Biochemist: The target is a YdhG-like domain-containing protein from a Flavobacteriaceae bacterium, possibly just one domain of it, and the binder is a 65-residue minibinder.

Target: MLTSASFDELLELTEEHLKPILMGLRQLILAQDPQACEVVRLGDRAASYGIGPKRMSEAYVYILPYTNWVNLGFYQGVKFLEHSQLLEGNGKRLRHIKIRTIAQLQDEELKRLLDIAIIERKAALKL

Starting binder: MSARERRFRRLIEEARRRLGELDPDLREFVEDRLENLEQLDPDEIMGYNFNDAALESLFGLEDVE

Modelled complex:
């Protein structure tokens, strides 16, 4: 019987050198969509961001720390392959970008992909 | 390879065999996680305990050796 986890709990589990990246990704996402529904699932070791709390149907991105990188995951990433070569992965829909440095958060293409993902989910669900 | 590395690799193998037990959407998310975990070097495995726990809890594999 667990309640929802907090972002601080996820941050505590994150490698120290990656904490600035995780916090920076969170800030970037919330700056682009201040009304994002943030759900931290410690079972996933991730925080997701969406129009609502469901993973594939309502969320547009997630952030997930590994040992030496943080994934910025795109739940509908296959739709965006024509927009960027940054996306990796072999899923039916899911793609990700591995963020290894804080400098990557300044990448204009990354910010554009984030915008595209937010707009896509809002359009899909509002309609 | 160390006992911890062997346990880690065995956990990943078991999770892959059991992916079909998951709902399709969760299956895709977990498969992507497994692909990322498989890319970890041995030194990275020694410090990556919380992903072990995620897979162990998901499949009930706390006692895998």
């Amino acid at each position: 019987m667990l309640t929802s986890a907090s972002f601080d709990e996820l941050l505590e589990l994150t490698e120290e050198h990656l904490k600035p990246i995780l916090m920076g990704l969170r800030q970037l996402i919330l700056a682009q969509d201040p009304q994002a529904c943030e759900v931290v699932r410690l079972g996933d070791r991730a925080a997701s961001y969406g129009i609502g709390p469901k993973r594939m149907s309502e969320a547009y991105v997630y952030i997930l720390p590994y040992t030496n990188w943080v994934n910025l995951g795109f739940y509908q990433g296959v739709k965006f392959l024509e927009h960027s070569q940054l996306l990796e992965g072999n899923g039916k829909r899911l793609r990700h970008i591995k963020i290894r440095t804080i400098a990557q958060l300044q990448d204009e293409e990354l910010k554009r992909l984030l915008d595209i993902a937010i707009i896509e989910r809002k359009a899909a669900l509002k309609l | 390879m160390s006992a911890r590395e062997r346990r880690f690799r065995r956990l990943i193998e078991e999770a892959r065999r059991r992916l079909g037990e998951l709902d399709p959407d969760l299956r895709e998310f977990v498969e992507d996680r497994l692909e990322n975990l498989e890319q970890l070097d041995p030194d990275e495995i020694m410090g990556y305990n919380f992903n072990d726990a995620a897979l162990e809890s998901l499949f009930g594999l706390e006692d895998v050796e």

What is the site like?

Structural biologist: It spans target strands carrying Y62, L64 and H96, loops carrying Y66 to W69 and G91 to L94, and a stretch around G43 to R45. The binder's second helix makes most of the contacts. All structures and binding outcomes here are computed, and none has been checked by experiment.

Biochemist: With the starting binder as the reference, what do F29H and L40A do together?

Structural biologist: Binder F29 rests against target D44, Y62 and L94, and binder L40 against target W69. Predicted affinity falls sharply, and no reliable pose emerges. Lost hydrophobic packing is a plausible cause, though either edit could be responsible.

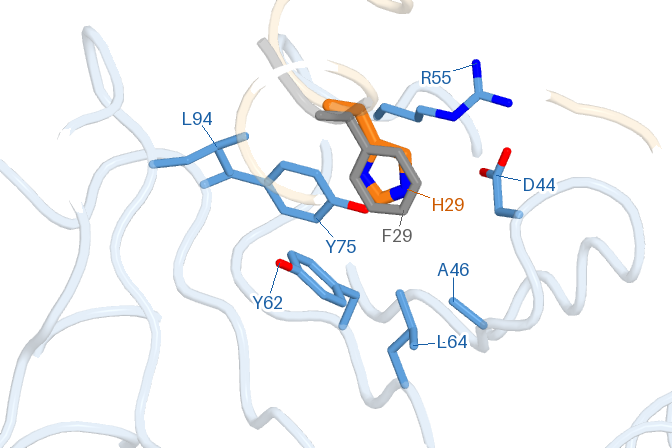
F29H, with the old side chain gray, the new one orange and target residues, including D44, Y62 and L94, blue. Only one of the repeated predictions is pictured each time, with dashes for its possible hydrogen bonds; the discussion ignores those that don't recur across predictions.

Biochemist: What about E44L with A54Q?

Structural biologist: Binder E44, in the third helix, lies against target T67 and hydrogen-bonds to N68, while binder A54 only grazes target G43. Computed binding goes far down, leaving the placement uncertain. Leucine's side chain cannot make that hydrogen bond, but A54Q may contribute too.

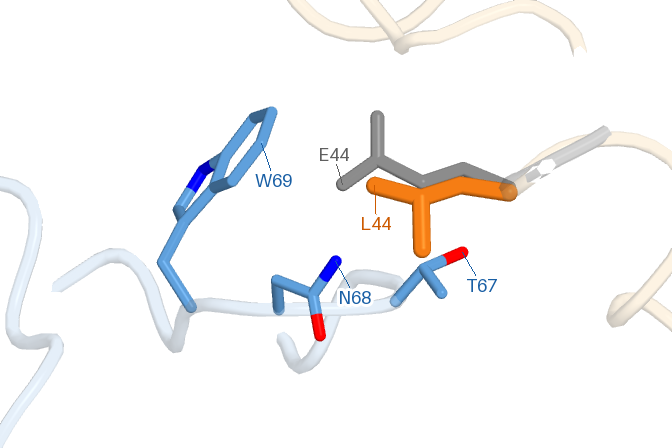
E44L overlaid on the reference pose, beside target T67, N68 and W69.

Biochemist: And E44P alone?

Structural biologist: It replaces the same contact with target T67 and N68. The modelled interaction gets weaker. Proline finds no lasting partner, and binder Y48 leaves target Y66. The glutamate's polar contact probably helps hold this region in place.

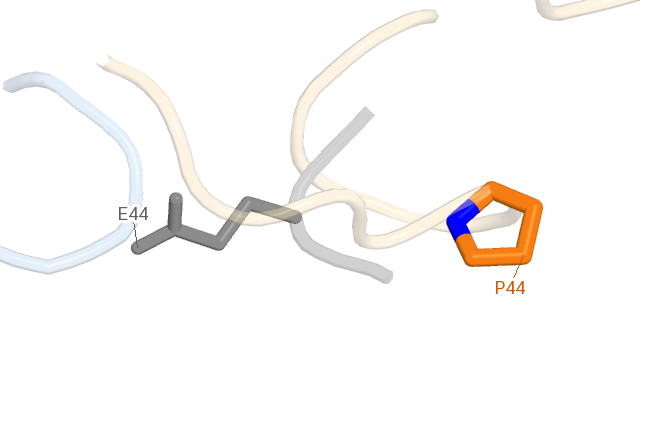
E44P, with the reference binder overlaid on the candidate's pose.

Biochemist: How does E28D fare?

Structural biologist: Binder E28, in the second helix, lies along target G91 to L94 and hydrogen-bonds to the backbone of K92, R93 and L94. Predicted affinity rises, making this candidate the reference. Aspartate keeps those bonds, and binder A54 settles against target G43. The shorter side chain may hold its carboxylate against the loop's amides with less flexibility to give up.

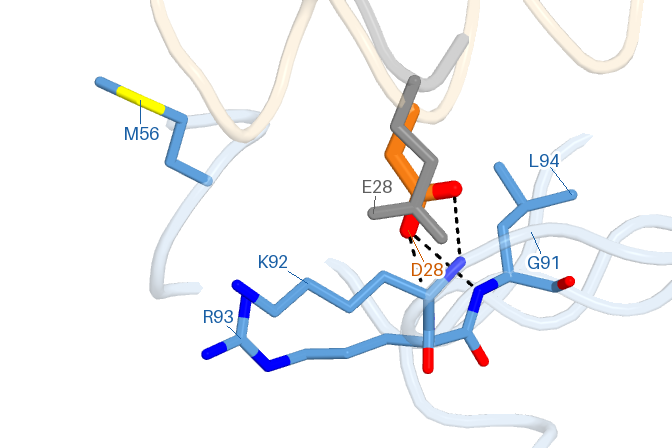
E28D beside target G91, K92, R93 and L94.

Biochemist: What happens with Y48S?

Structural biologist: Binder Y48, in a loop, leans on target R45 and Y66. Computed binding is essentially unchanged, so the reference stays. Serine just brushes target E15, and hydrogen bonds from binder R33 to target G43 and binder N49 to target R45 disappear. The contacts don't explain why this costs so little.

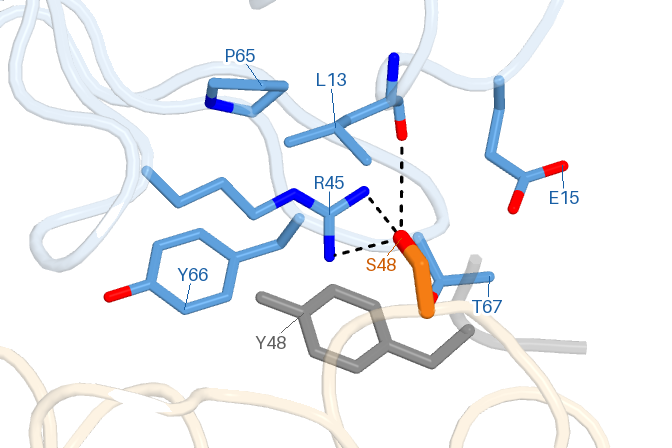
Y48S beside target E15, R45 and Y66.

Biochemist: Suppose F29I is paired with R33E?

Structural biologist: Binder F29 sits among target D44, Y62, L64 and L94. Binder R33 hydrogen-bonds to the backbone of target G43 and D44, though near the like-charged R45. This candidate is far less likely to bind, by the model, and has no dependable pose. Isoleucine lacks the flat ring and glutamate cannot donate bonds to backbone carbonyls, so either could matter.

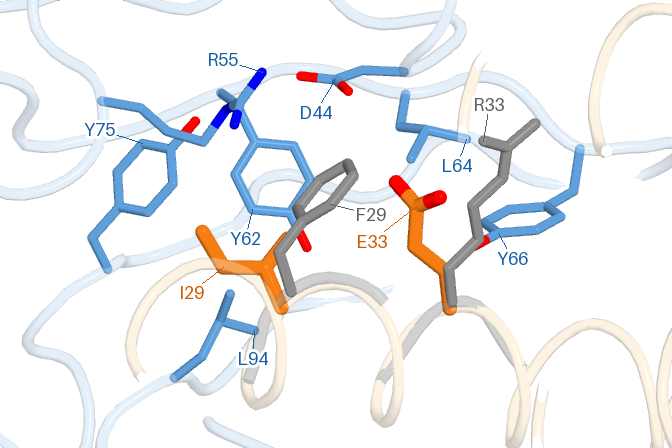
F29I and R33E overlaid on the reference pose, near target D44, Y62, L64 and L94.

Biochemist: And N36H with N49M?

Structural biologist: Binder N36 nestles against target Y66 and W69, hydrogen-bonding to W69 and N71. Binder N49 bonds through its backbone to target R45. The pair is expected to reduce affinity greatly, and no convincing complex forms. Histidine may fit the small amide's niche poorly, but its effect can't be separated from methionine's.

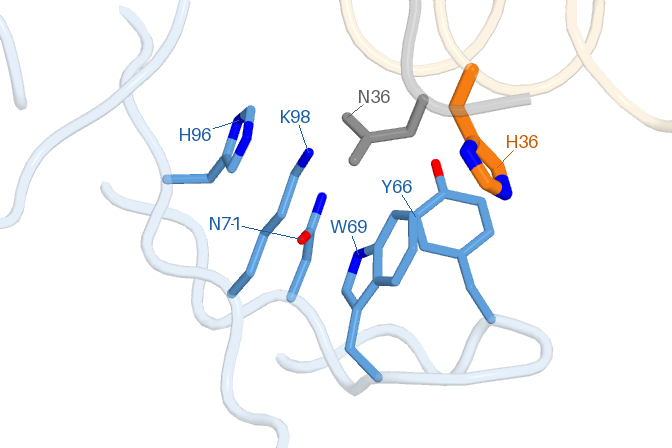
N36H beside target Y66, W69 and N71.

Biochemist: What does F50L do?

Structural biologist: Binder F50, in a loop, hardly reaches target R45. Predicted affinity holds about level, and the edit isn't kept. Leucine makes no persistent contact, binder R33 trades its hydrogen bond to target D44 for packing, and binder A54 leaves target G43. The ring seems to offer the target little.

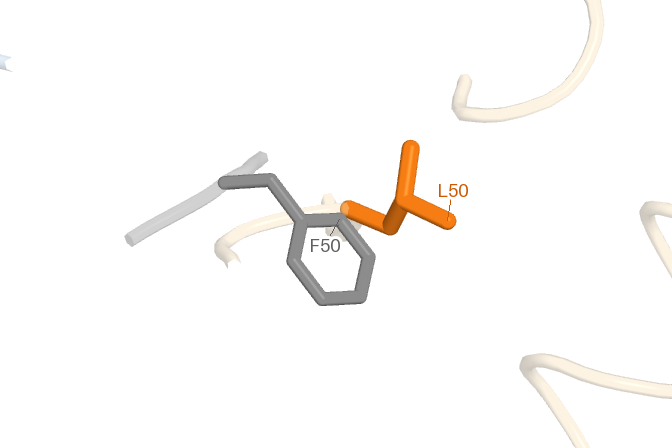
F50L, with the reference binder overlaid on the candidate's pose.

Biochemist: How about L58Y?

Structural biologist: Binder L58 is a loop residue with no regular target partner. The modelled interaction stays about as strong, so the reference stands. Tyrosine lies against target D44 and hydrogen-bonds to it, and binder R33 packs there too. Binder A54 loses target G43, however, perhaps offsetting the gain.

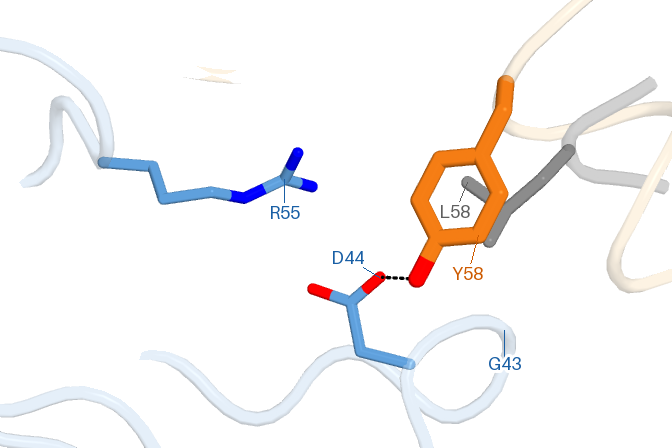
L58Y beside target G43, D44 and R55.

Biochemist: What follows from D28S?

Structural biologist: Binder D28 holds the backbone of target K92, R93 and L94. Computed binding goes down steeply. Serine only skims that loop, and the binder shifts: its F29 moves from target Y62 and L64 toward R55, M56 and Y75, and its D32 loses the bond to target H96. A small, neutral hydroxyl apparently cannot anchor the helix as a carboxylate does.

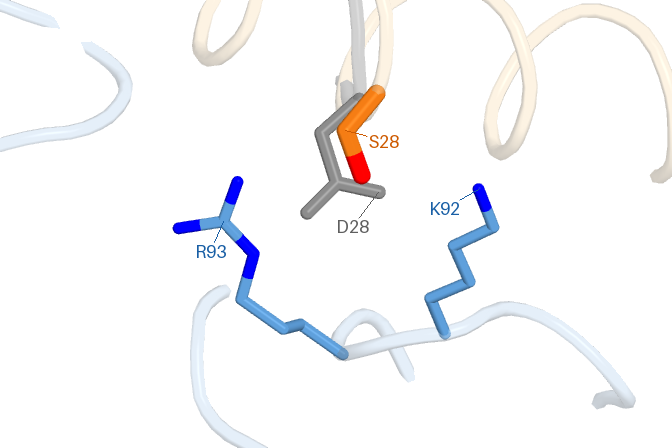
D28S near target K92 and R93, with the reference binder overlaid on the candidate's pose.

Biochemist: And N49I on its own?

Structural biologist: Binder N49 has that backbone bond to target R45. The edit is expected to reduce affinity. Isoleucine has no stable contact, and binder D28 loses its bonds to the target loop, although binder D25 gains contacts with target R55 and M56. Asparagine may support a loop shape that a branched hydrophobic residue disturbs.

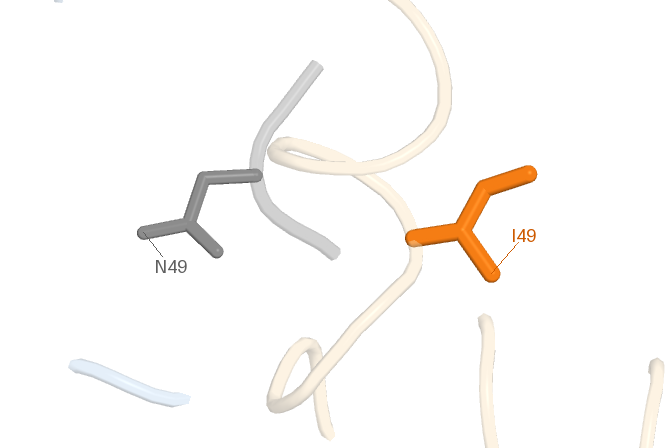
N49I, with the reference binder overlaid on the candidate's pose.

Biochemist: What about E44K?

Structural biologist: In the reference, binder E44 packs against target T67, bonds to it through the backbone, and hydrogen-bonds to N68. The modelled interaction gets much weaker. Lysine scarcely meets either residue, and binder R33, N49 and A54 lose contacts around target G43 and R45. Like leucine and proline, its side chain cannot accept a hydrogen bond, which may be what this spot needs.

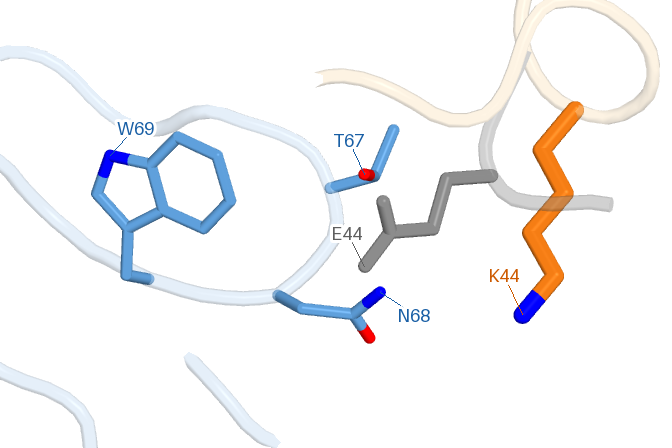
E44K beside target T67, N68 and W69.

Biochemist: What if A54P is combined with L58Y?

Structural biologist: Binder A54 rests on target G43, while binder L58 has no consistent contact. Computed binding goes up, and both edits enter the reference. Tyrosine hydrogen-bonds to target D44, and proline has no steady partner. Since L58Y alone made little difference, proline may stiffen the loop to tyrosine's benefit, but no candidate isolates A54P.

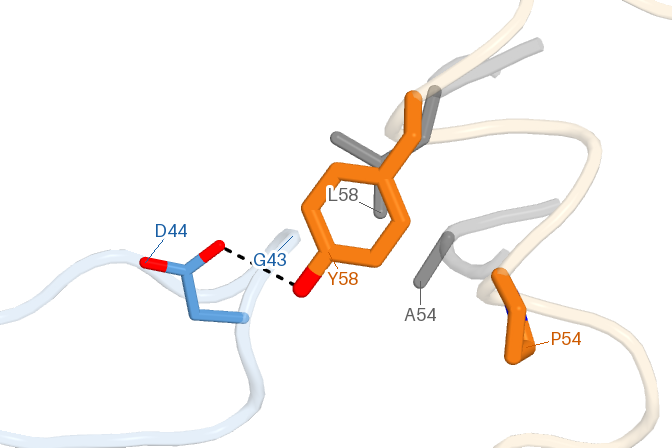
A54P and L58Y near target G43 and D44, with the reference binder overlaid on the candidate's pose.

Biochemist: And F50L on this reference?

Structural biologist: Binder F50 still only grazes target R45. This candidate is more likely to bind, by the model, and becomes the reference. Leucine itself stays clear of the target, but binder D52 gains a salt bridge to target R45 and binder A53 meets target G43. Binder R33 gains packing on target L64 while losing its bond to D44. The smaller residue may let the loop settle differently, a benefit seen only with P54 and Y58 present.

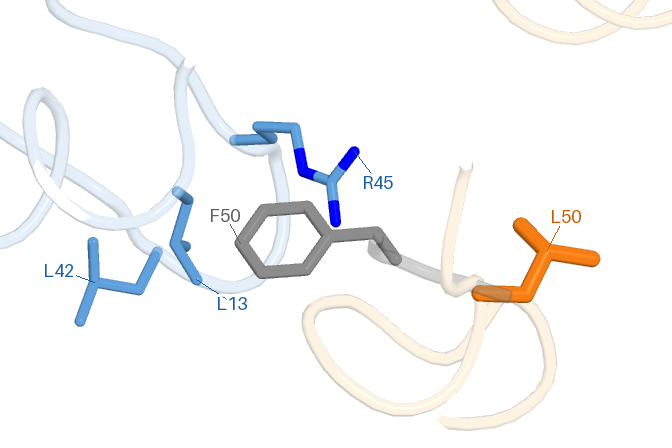
F50L near target L13, L42 and R45.

Biochemist: How does L40F do?

Structural biologist: Binder L40, just past the second helix, sits against target W69. Predicted affinity falls. Phenylalanine spreads across target Y66, T67 and W69, and binder R33 and S57 gain bonds to the target backbone. Yet binder Y48, N49 and D52 lose contacts with target Y66, R45 and L13, respectively. The larger ring probably displaces the neighboring binder loop.

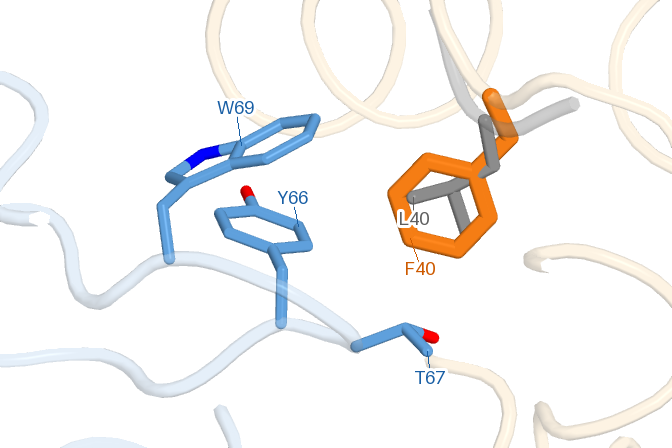
L40F beside target Y66, T67 and W69.

Biochemist: What about N49A with E56V?

Structural biologist: Binder N49 bonds through its backbone to target R45, and binder E56 has no fixed partner. Computed binding goes down, so neither is kept. Alanine barely reaches R45, and valine makes no lasting contact. Binder D52 loses target L13 and the salt bridge, while binder P54 replaces A53 against target G43. An altered loop shape would fit, though either edit could cause it.

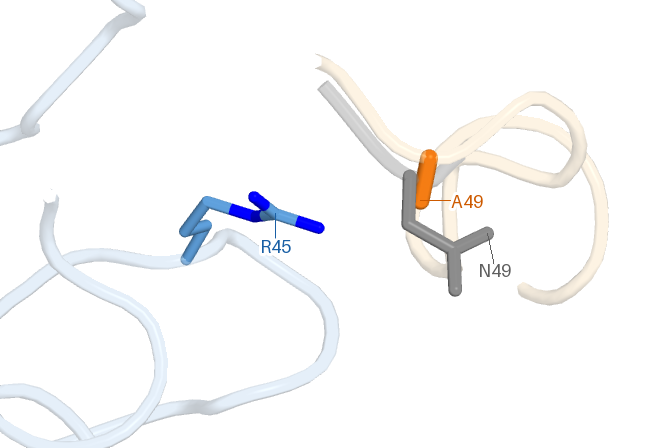
N49A beside target R45.

Biochemist: Which design is best overall?

Structural biologist: The one carrying E28D, F50L, A54P and L58Y. Its predicted affinity is far above the starting binder's, and its interface is modelled with confidence.

Final binder: MSARERRFRRLIEEARRRLGELDPDLRDFVEDRLENLEQLDPDEIMGYNLNDAPLESYFGLEDVE

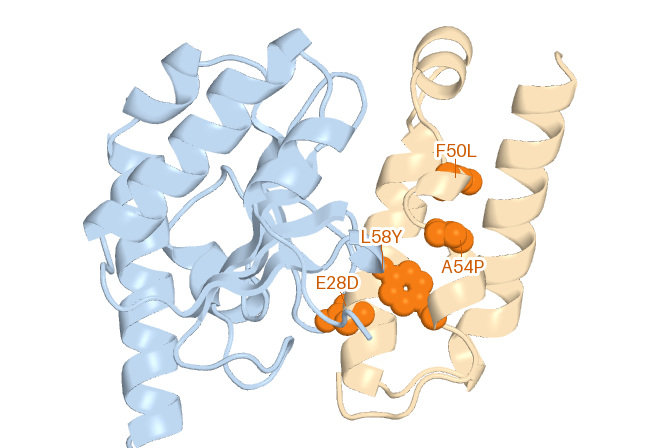
The final complex, with the target pale blue, the binder pale orange and the side chains that differ from the start as orange spheres.

Biochemist: So what does this target want from a binder?

Structural biologist: The predictions favor a helix anchored by a carboxylate at binder position 28, preferably aspartate, against the backbone of target K92 to L94. Along that helix, binder F29 supplies a ring for target Y62 and L94, binder R33 a hydrogen-bond donor for target G43, and binder N36 a small amide for target W69 and N71, though these three were only changed in paired edits. Binder D25, D32 and Q39 add polar contacts with target R93, H96 and K98, respectively, but their importance is untested.

Beyond the helix, the predictions favor binder L40 against target W69, binder E44 at target T67 and N68, and asparagine at binder 49. Binder L50, P54 and Y58 work as a set, in a loop that brings binder D52 to target R45 and binder Y58 to target D44. Binder 48 tolerates serine. They disfavor serine at binder 28, phenylalanine at 40, proline or lysine at 44, and isoleucine at 49, and they argue against adding contacts that dislodge those nearby.